Biochemist: How does a binder grip a surface where charged side chains, which like water, lie beside nonpolar ones, which avoid it? That is the problem a bacterial DUF302 domain-containing protein poses for this 90-residue minibinder.

The target: MGYYKSKIIKGNYKETVKKTTELLQEEGFGIITSIDLKETLKQKLGVDYKNYTILGACNPSLAIRALQSDDKVGTLLPCNVLVIDQGEGNIEIAFIDAEGALGKLGIPELNILGREVNNTFSRVIQKL

The starting binder: SKEEEEDRALYEALMKKIINGSFELAKVAKDKKRRAPIIKRLNYWLDRAEGALKRLLKKAKKEEDKELARAKLEGVANYIAFVESIASQQ

Predicted structure:
């Protein structure tokens, strides 16, 4: 059931969010949105949830290539990177399998872009 | 080596500027007056980032390090193409 890739590390939740952001920037991805899901669920629904950050990571040079290939690819943008506090010091960092998701569209440039994104995000989680 | 550490630090610093500058460029892509100085700065930063990565590639001894430098050079090339595409807009 593979729609994402992830890694679990021992660490501090807030420090992992910060480090993930820094590593994404080193790879050319800026964070254009950040969602504190725990706070959002508390505010909108009154639900207590675990620490969970959604980082909307964007490399504009890759985003425009994707949109020029198929302008509905925006349904998959920005590339989300998750930082999830699974408890007991276990922090899970997850990202979409972009090669898998874009590869289903049958557009060769999007296959290439999906692989580039997967390789980049794999490098990021390997450094965590 | 000290030279390799300096090139990595230079690349990292330049990439932060390139990302931020590229978002600013996108906001003003159709305004030739406002985009021109941003393009000039981006081209300067991209040229220097490319240079740092090429030196790192040349000095790298492990194949793993060579592949990393090549991947980052592809990323810089994507940014160069992005800036050129905006610079060529009417």
């Amino acid at each position: 059931m593979g729609y994402y890739k992830s890694k679990i590390i021992k660490g501090n939740y807030k420090e992992t969010v910060k480090k993930t952001t820094e590593l994404l920037q080193e790879e050319g991805f800026g964070i254009i949105t950040s969602i504190d899901l725990k706070e959002t669920l508390k505010q909108k629904l009154g639900v207590d949830y675990k620490n969970y950050t959604i980082l909307g990571a964007c490399n504009p040079s890759l985003a425009i290539r994707a949109l020029q290939s198929d302008d509905k690819v925006g349904t998959l943008l920005p590339c989300n990177v998750l930082v999830i506090d699974q408890g007991e010091g276990n922090i899970e960092i997850a990202f979409i399998d972009a090669e898998g998701a874009l590869g289903k569209l049958g557009i060769p440039e999007l296959n290439i872009l999906g692989r580039e994104v997967n390789n980049t995000f794999s490098r990021v989680i390997q450094k965590l | 080596s000290k030279e390799e550490e300096e090139d990595r630090a230079l690349y990292e610093a330049l990439m932060k500027k390139i990302i931020n500058g590229s978002f600013e460029l996108a906001k003003v892509a159709k305004d030739k007056k406002r985009r021109a100085p941003i393009i000039k700065r981006l081209n300067y930063w991209l040229d220097r980032a490319e240079g740092a990565l090429k030196r790192l590639l040349k000095k790298a001894k492990k194949e793993e390090d060579k592949e990393l430098a090549r991947a980052k050079l592809e990323g810089v090339a994507n940014y160069i193409a992005f800036v050129e595409s905006i610079a060529s807009q009417q």

Structural biologist: Every structure and outcome here is computed from predictions of the interface, not measured. Each step makes a substitution in the template, meaning the best binder so far, and is judged against it.

Biochemist: Is Y79L, in the binder's third helix, an upgrade?

Structural biologist: No, a predicted downgrade. Tyr79 hydrogen-bonds to the backbone of target Gly28 and rests against Asn59, Pro60 and Ser61. With leucine, the binder cannot be placed reliably, so I can only infer that a shorter, branched side chain replaces the ring poorly.

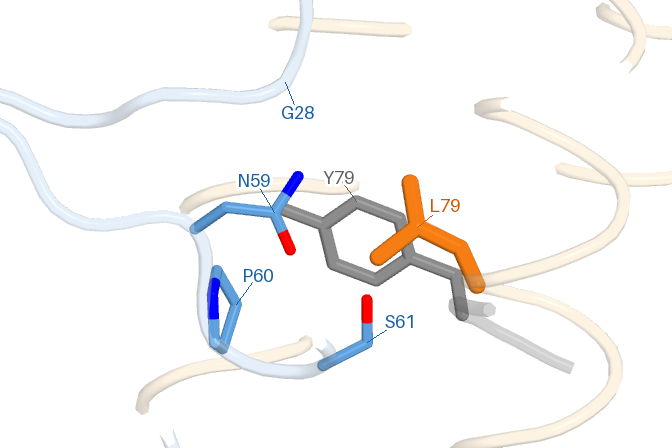
Y79L, with the old side chain in gray, the new in orange, and target Gly28, Asn59, Pro60 and Ser61 in blue. Throughout, dashed lines are the polar contacts of just the one model drawn; the discussion ignores those that don't recur across predictions.

Biochemist: F82M, a turn further along: keep or toss, binding-wise?

Structural biologist: Keep; predicted binding improves. Both side chains lie against target Pro60 and Ser61, but flexible methionine may let the binder settle better. Elsewhere, binder Tyr11 gains packing against target Glu26, Ile19 reaches target Gly30, and Lys72 forms a salt bridge to Glu26. Met82 enters the template.

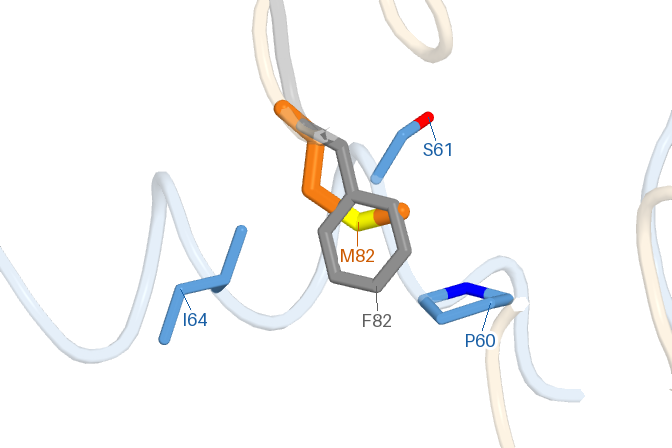
F82M beside target Pro60, Ser61 and Ile64.

Biochemist: If Y11N were made in the first helix, would binding suffer?

Structural biologist: Yes, it is expected to. Tyr11 leans on target Glu26 and hydrogen-bonds to its backbone. Asparagine, probably too short to reach, makes no lasting contact, and the salt bridge from binder Lys72 goes too.

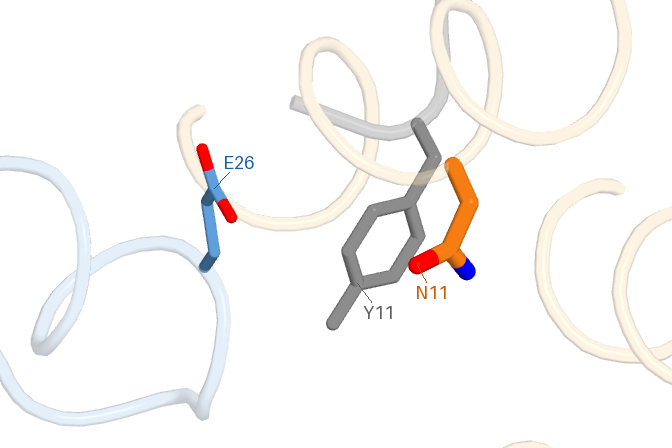
Y11N beside target Glu26.

Biochemist: Is E12W, next door, a neutral change for binding?

Structural biologist: Yes, about neutral in the predictions. Binder Glu12 touches target Glu26, putting two negative charges together. Tryptophan removes that pairing and covers target Gln25 as well as Glu26, while binder Lys16 also meets Gln25. The contacts don't explain why this brings no gain. Glu12 stays.

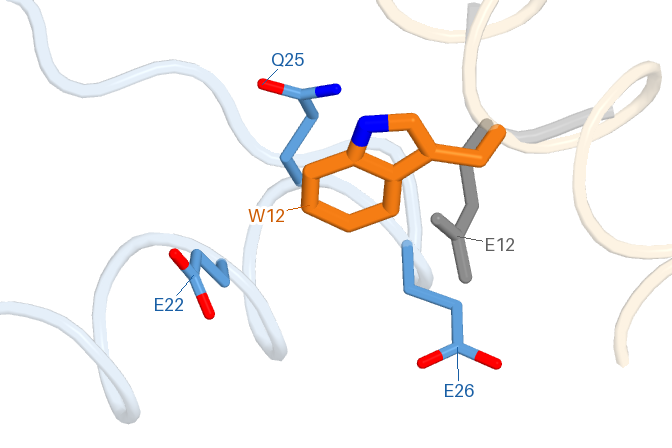
E12W with target Glu22, Gln25 and Glu26.

Biochemist: Is I19N, in the same helix, likely to harm binding?

Structural biologist: Yes, the predicted harm is large. Ile19 sits against target Gln25, Gly28 and Gly30, and with asparagine there is no dependable placement of the binder. Glycines leave backbone exposed, and a bulky nonpolar side chain presumably covers it better than an amide that prefers water.

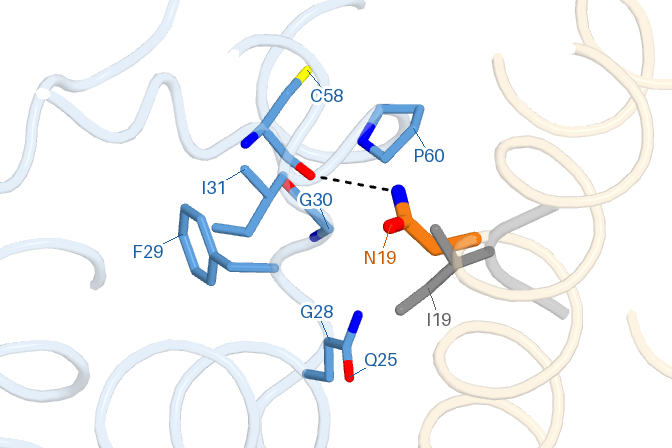
I19N with target residues including Gln25, Gly28 and Gly30.

Biochemist: Would M15N, a turn earlier, help or hurt the interaction?

Structural biologist: Hurt, and badly, as modelled. Met15 lies over target Gly28. The asparagine variant's arrangement is too uncertain to read contacts from, but losing nonpolar cover on that same patch is a plausible cause.

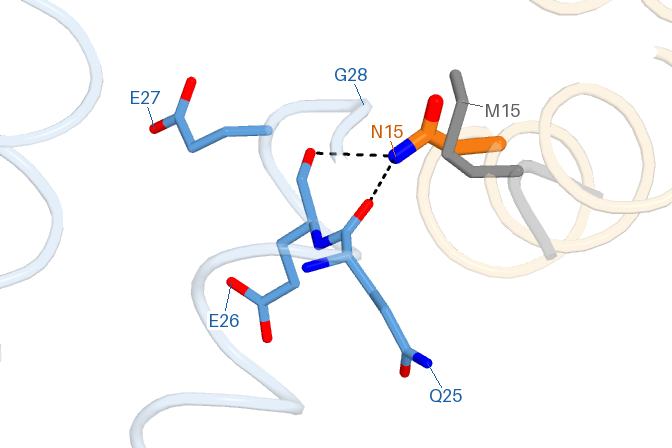
M15N with target Gln25, Glu26, Glu27 and Gly28.

Biochemist: Is E12K an upgrade?

Structural biologist: Yes, a predicted upgrade. Lysine keeps the packing that glutamate has against target Glu26, but turns like charges into a salt bridge. Since tryptophan also removes the repulsion without benefit, the added attraction seems to be what counts. Lys12 joins Met82 in the template.

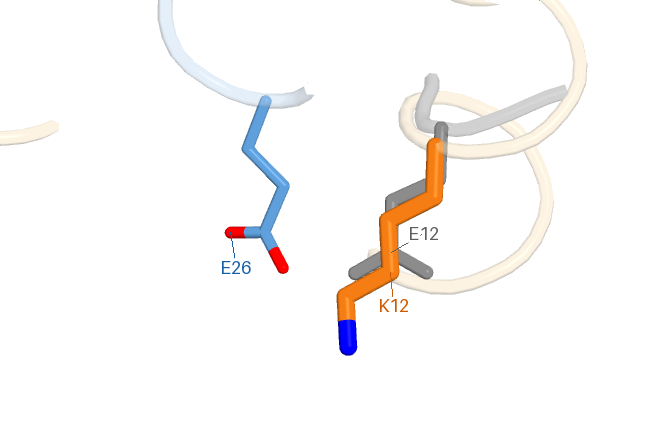
E12K beside target Glu26.

Biochemist: K72R, in the third helix: keep or toss?

Structural biologist: Keep; computed binding improves. Lys72 pairs with target Glu26, whereas arginine bridges both Glu26 and Glu27, probably thanks to its broad charged end. Both sit near the like charge of target Lys127. Binder Asn78 also gains a hydrogen bond to target Glu116, though binder Glu74 comes close to that same acid. The template takes Arg72.

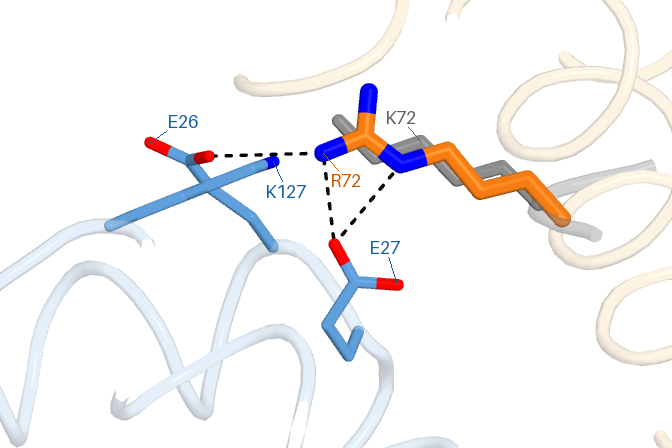
K72R with target Glu26, Glu27 and Lys127.

Biochemist: If Y79S were made, would binding suffer?

Structural biologist: Yes, predicted binding suffers severely. Serine only grazes target Ser61, giving up tyrosine's hydrogen bond to Gly28 and its packing across Asn59 to Ser61. Neighbouring binder Asn78 also loses hold of target Leu62 and Glu116, suggesting that the ring helps seat this stretch of helix.

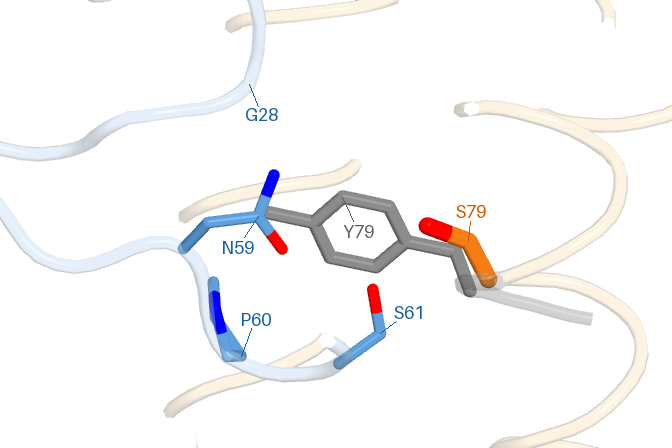
Y79S with target Gly28, Asn59, Pro60 and Ser61.

Biochemist: Is Y79F neutral as far as binding goes?

Structural biologist: Yes, roughly neutral as modelled. Phenylalanine lacks the hydroxyl that bonds to target Gly28, yet rests against that residue and Asn59 to Ser61. Taken with leucine and serine, this implies that the aromatic ring matters more than the hydrogen bond. The template retains Tyr79.

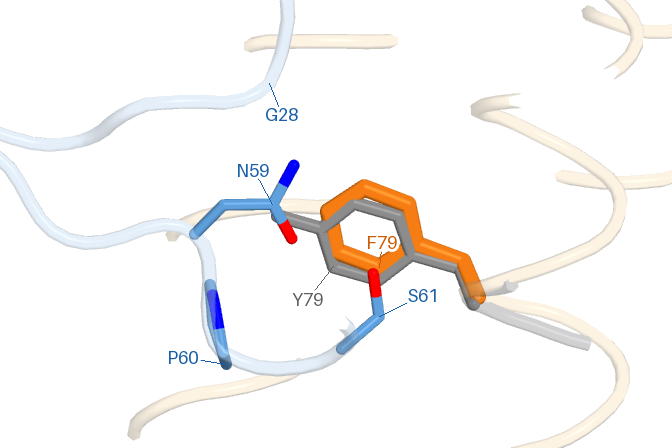
Y79F with target Gly28, Asn59, Pro60 and Ser61.

Biochemist: Is Y11H likely to be harmful?

Structural biologist: No, it is predicted to be about neutral. Histidine loses the backbone hydrogen bond and merely brushes target Glu26. Binder Ile19 gains contact with target Gly30, while Met15 loses target Gly28. Given the asparagine result, a ring may be enough here too. Tyr11 stays.

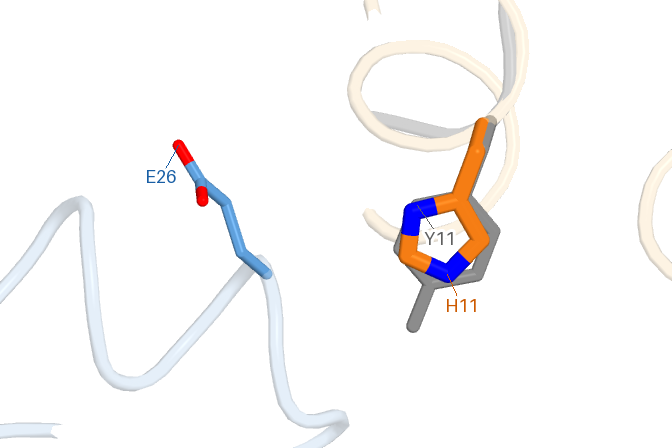
Y11H beside target Glu26.

Biochemist: Would K16I, in the first helix, help or hurt?

Structural biologist: Neither, really, by the predictions. Lys16 hardly reaches target Gln25, and isoleucine makes no consistent contact, so the position looks peripheral. The template is unchanged.

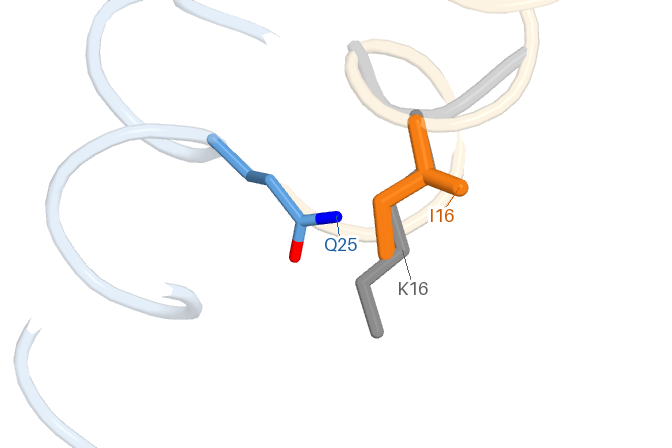
K16I with target Gln25.

Biochemist: Is K12F an upgrade?

Structural biologist: No, a computed downgrade. Phenylalanine still lies against target Glu26 but cannot make lysine's salt bridge. As with tryptophan, packing alone appears to offer less than a positive charge.

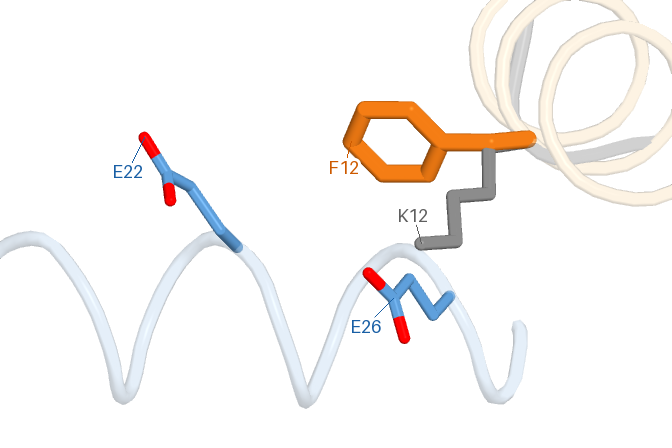
K12F with target Glu22 and Glu26.

Biochemist: I19S: keep or toss?

Structural biologist: Toss; predicted binding worsens sharply. Isoleucine fits against target Gln25 and Gly28, whereas serine just skims Phe29 and Gly30, and binder Met15 comes off Gly28 as well. Both polar replacements point to a need for nonpolar bulk.

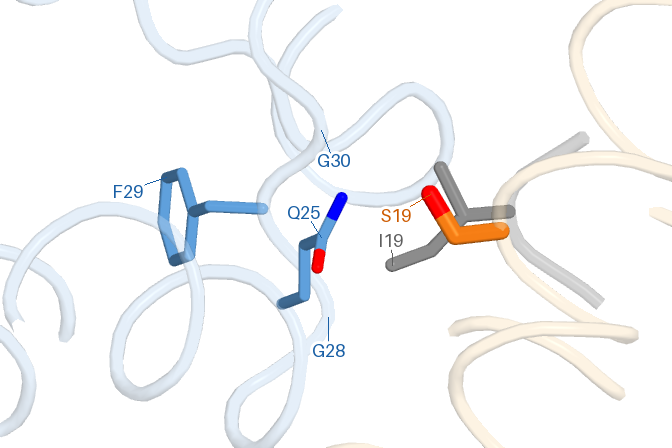
I19S with target Gln25, Gly28, Phe29 and Gly30.

Biochemist: If R72P were made, would binding suffer?

Structural biologist: Yes, modelled binding suffers. Proline holds no stable contact, so the bridges to target Glu26 and Glu27 vanish, and it may also distort the helix. Binder Asn78 loses its bond to target Glu116. Binder Ala71 now meets target Arg123, and binder Glu74 no longer crowds Glu116, but these apparently don't compensate.

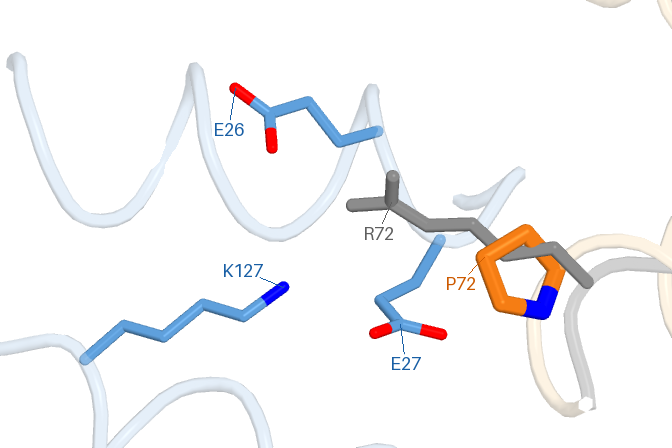
R72P with target Glu26, Glu27 and Lys127.

Biochemist: Is L68W, a turn earlier in that helix, a neutral change?

Structural biologist: No, it is predicted to be detrimental. Leu68 lightly touches target Glu27, Arg123 and Lys127, while tryptophan only brushes Lys127. Binder Arg72 also ends up near the positive Arg123, so the larger ring may bring repulsion without adding useful packing.

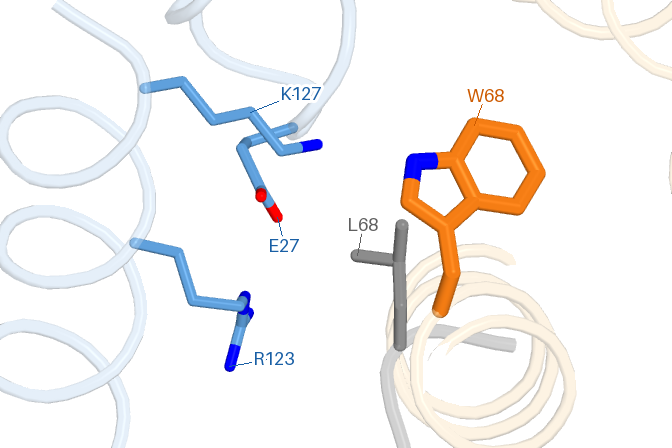
L68W with target Glu27, Arg123 and Lys127.

Biochemist: Which design comes out best overall?

Structural biologist: The one carrying E12K+K72R+F82M. It ranks far above the start, with a confidently predicted interface.

Its sequence: SKEEEEDRALYKALMKKIINGSFELAKVAKDKKRRAPIIKRLNYWLDRAEGALKRLLKKAKKEEDKELARARLEGVANYIAMVESIASQQ

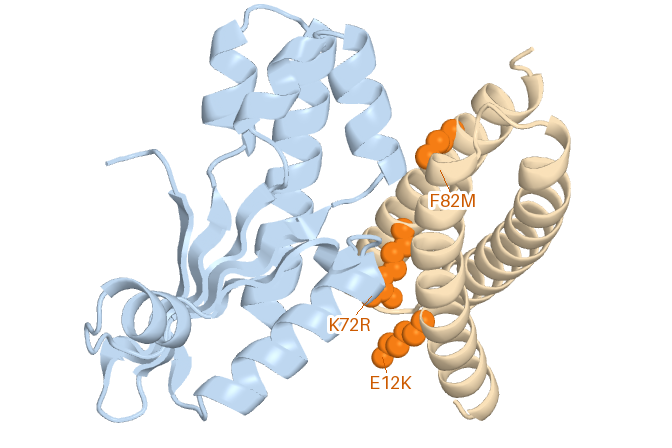
The final complex, with the target pale blue, the binder pale orange, and the side chains that differ from the start as orange spheres.

Biochemist: So what does this target want from a binder?

Structural biologist: The predictions favor nonpolar bulk at binder positions 15 and 19, over the patch around target Gly28, and an aromatic ring at 79 against target Asn59 to Ser61. They prefer methionine to phenylalanine at 82, and tyrosine or histidine to asparagine at 11. For the target's acidic pair they favor positive partners: Lys12 for Glu26, and Arg72 for both Glu26 and Glu27.

Binder Phe23 covers target Gly30, Ile32, Cys58 and Pro60, and binder Asn78 hydrogen-bonds to target Arg65 and Glu116, though no substitution tests either.

Above all, the predictions argue against small polar side chains at binder positions 15, 19 and 79. They also disfavor leucine at 79, losing the positive charge at 12, proline at 72 and tryptophan at 68.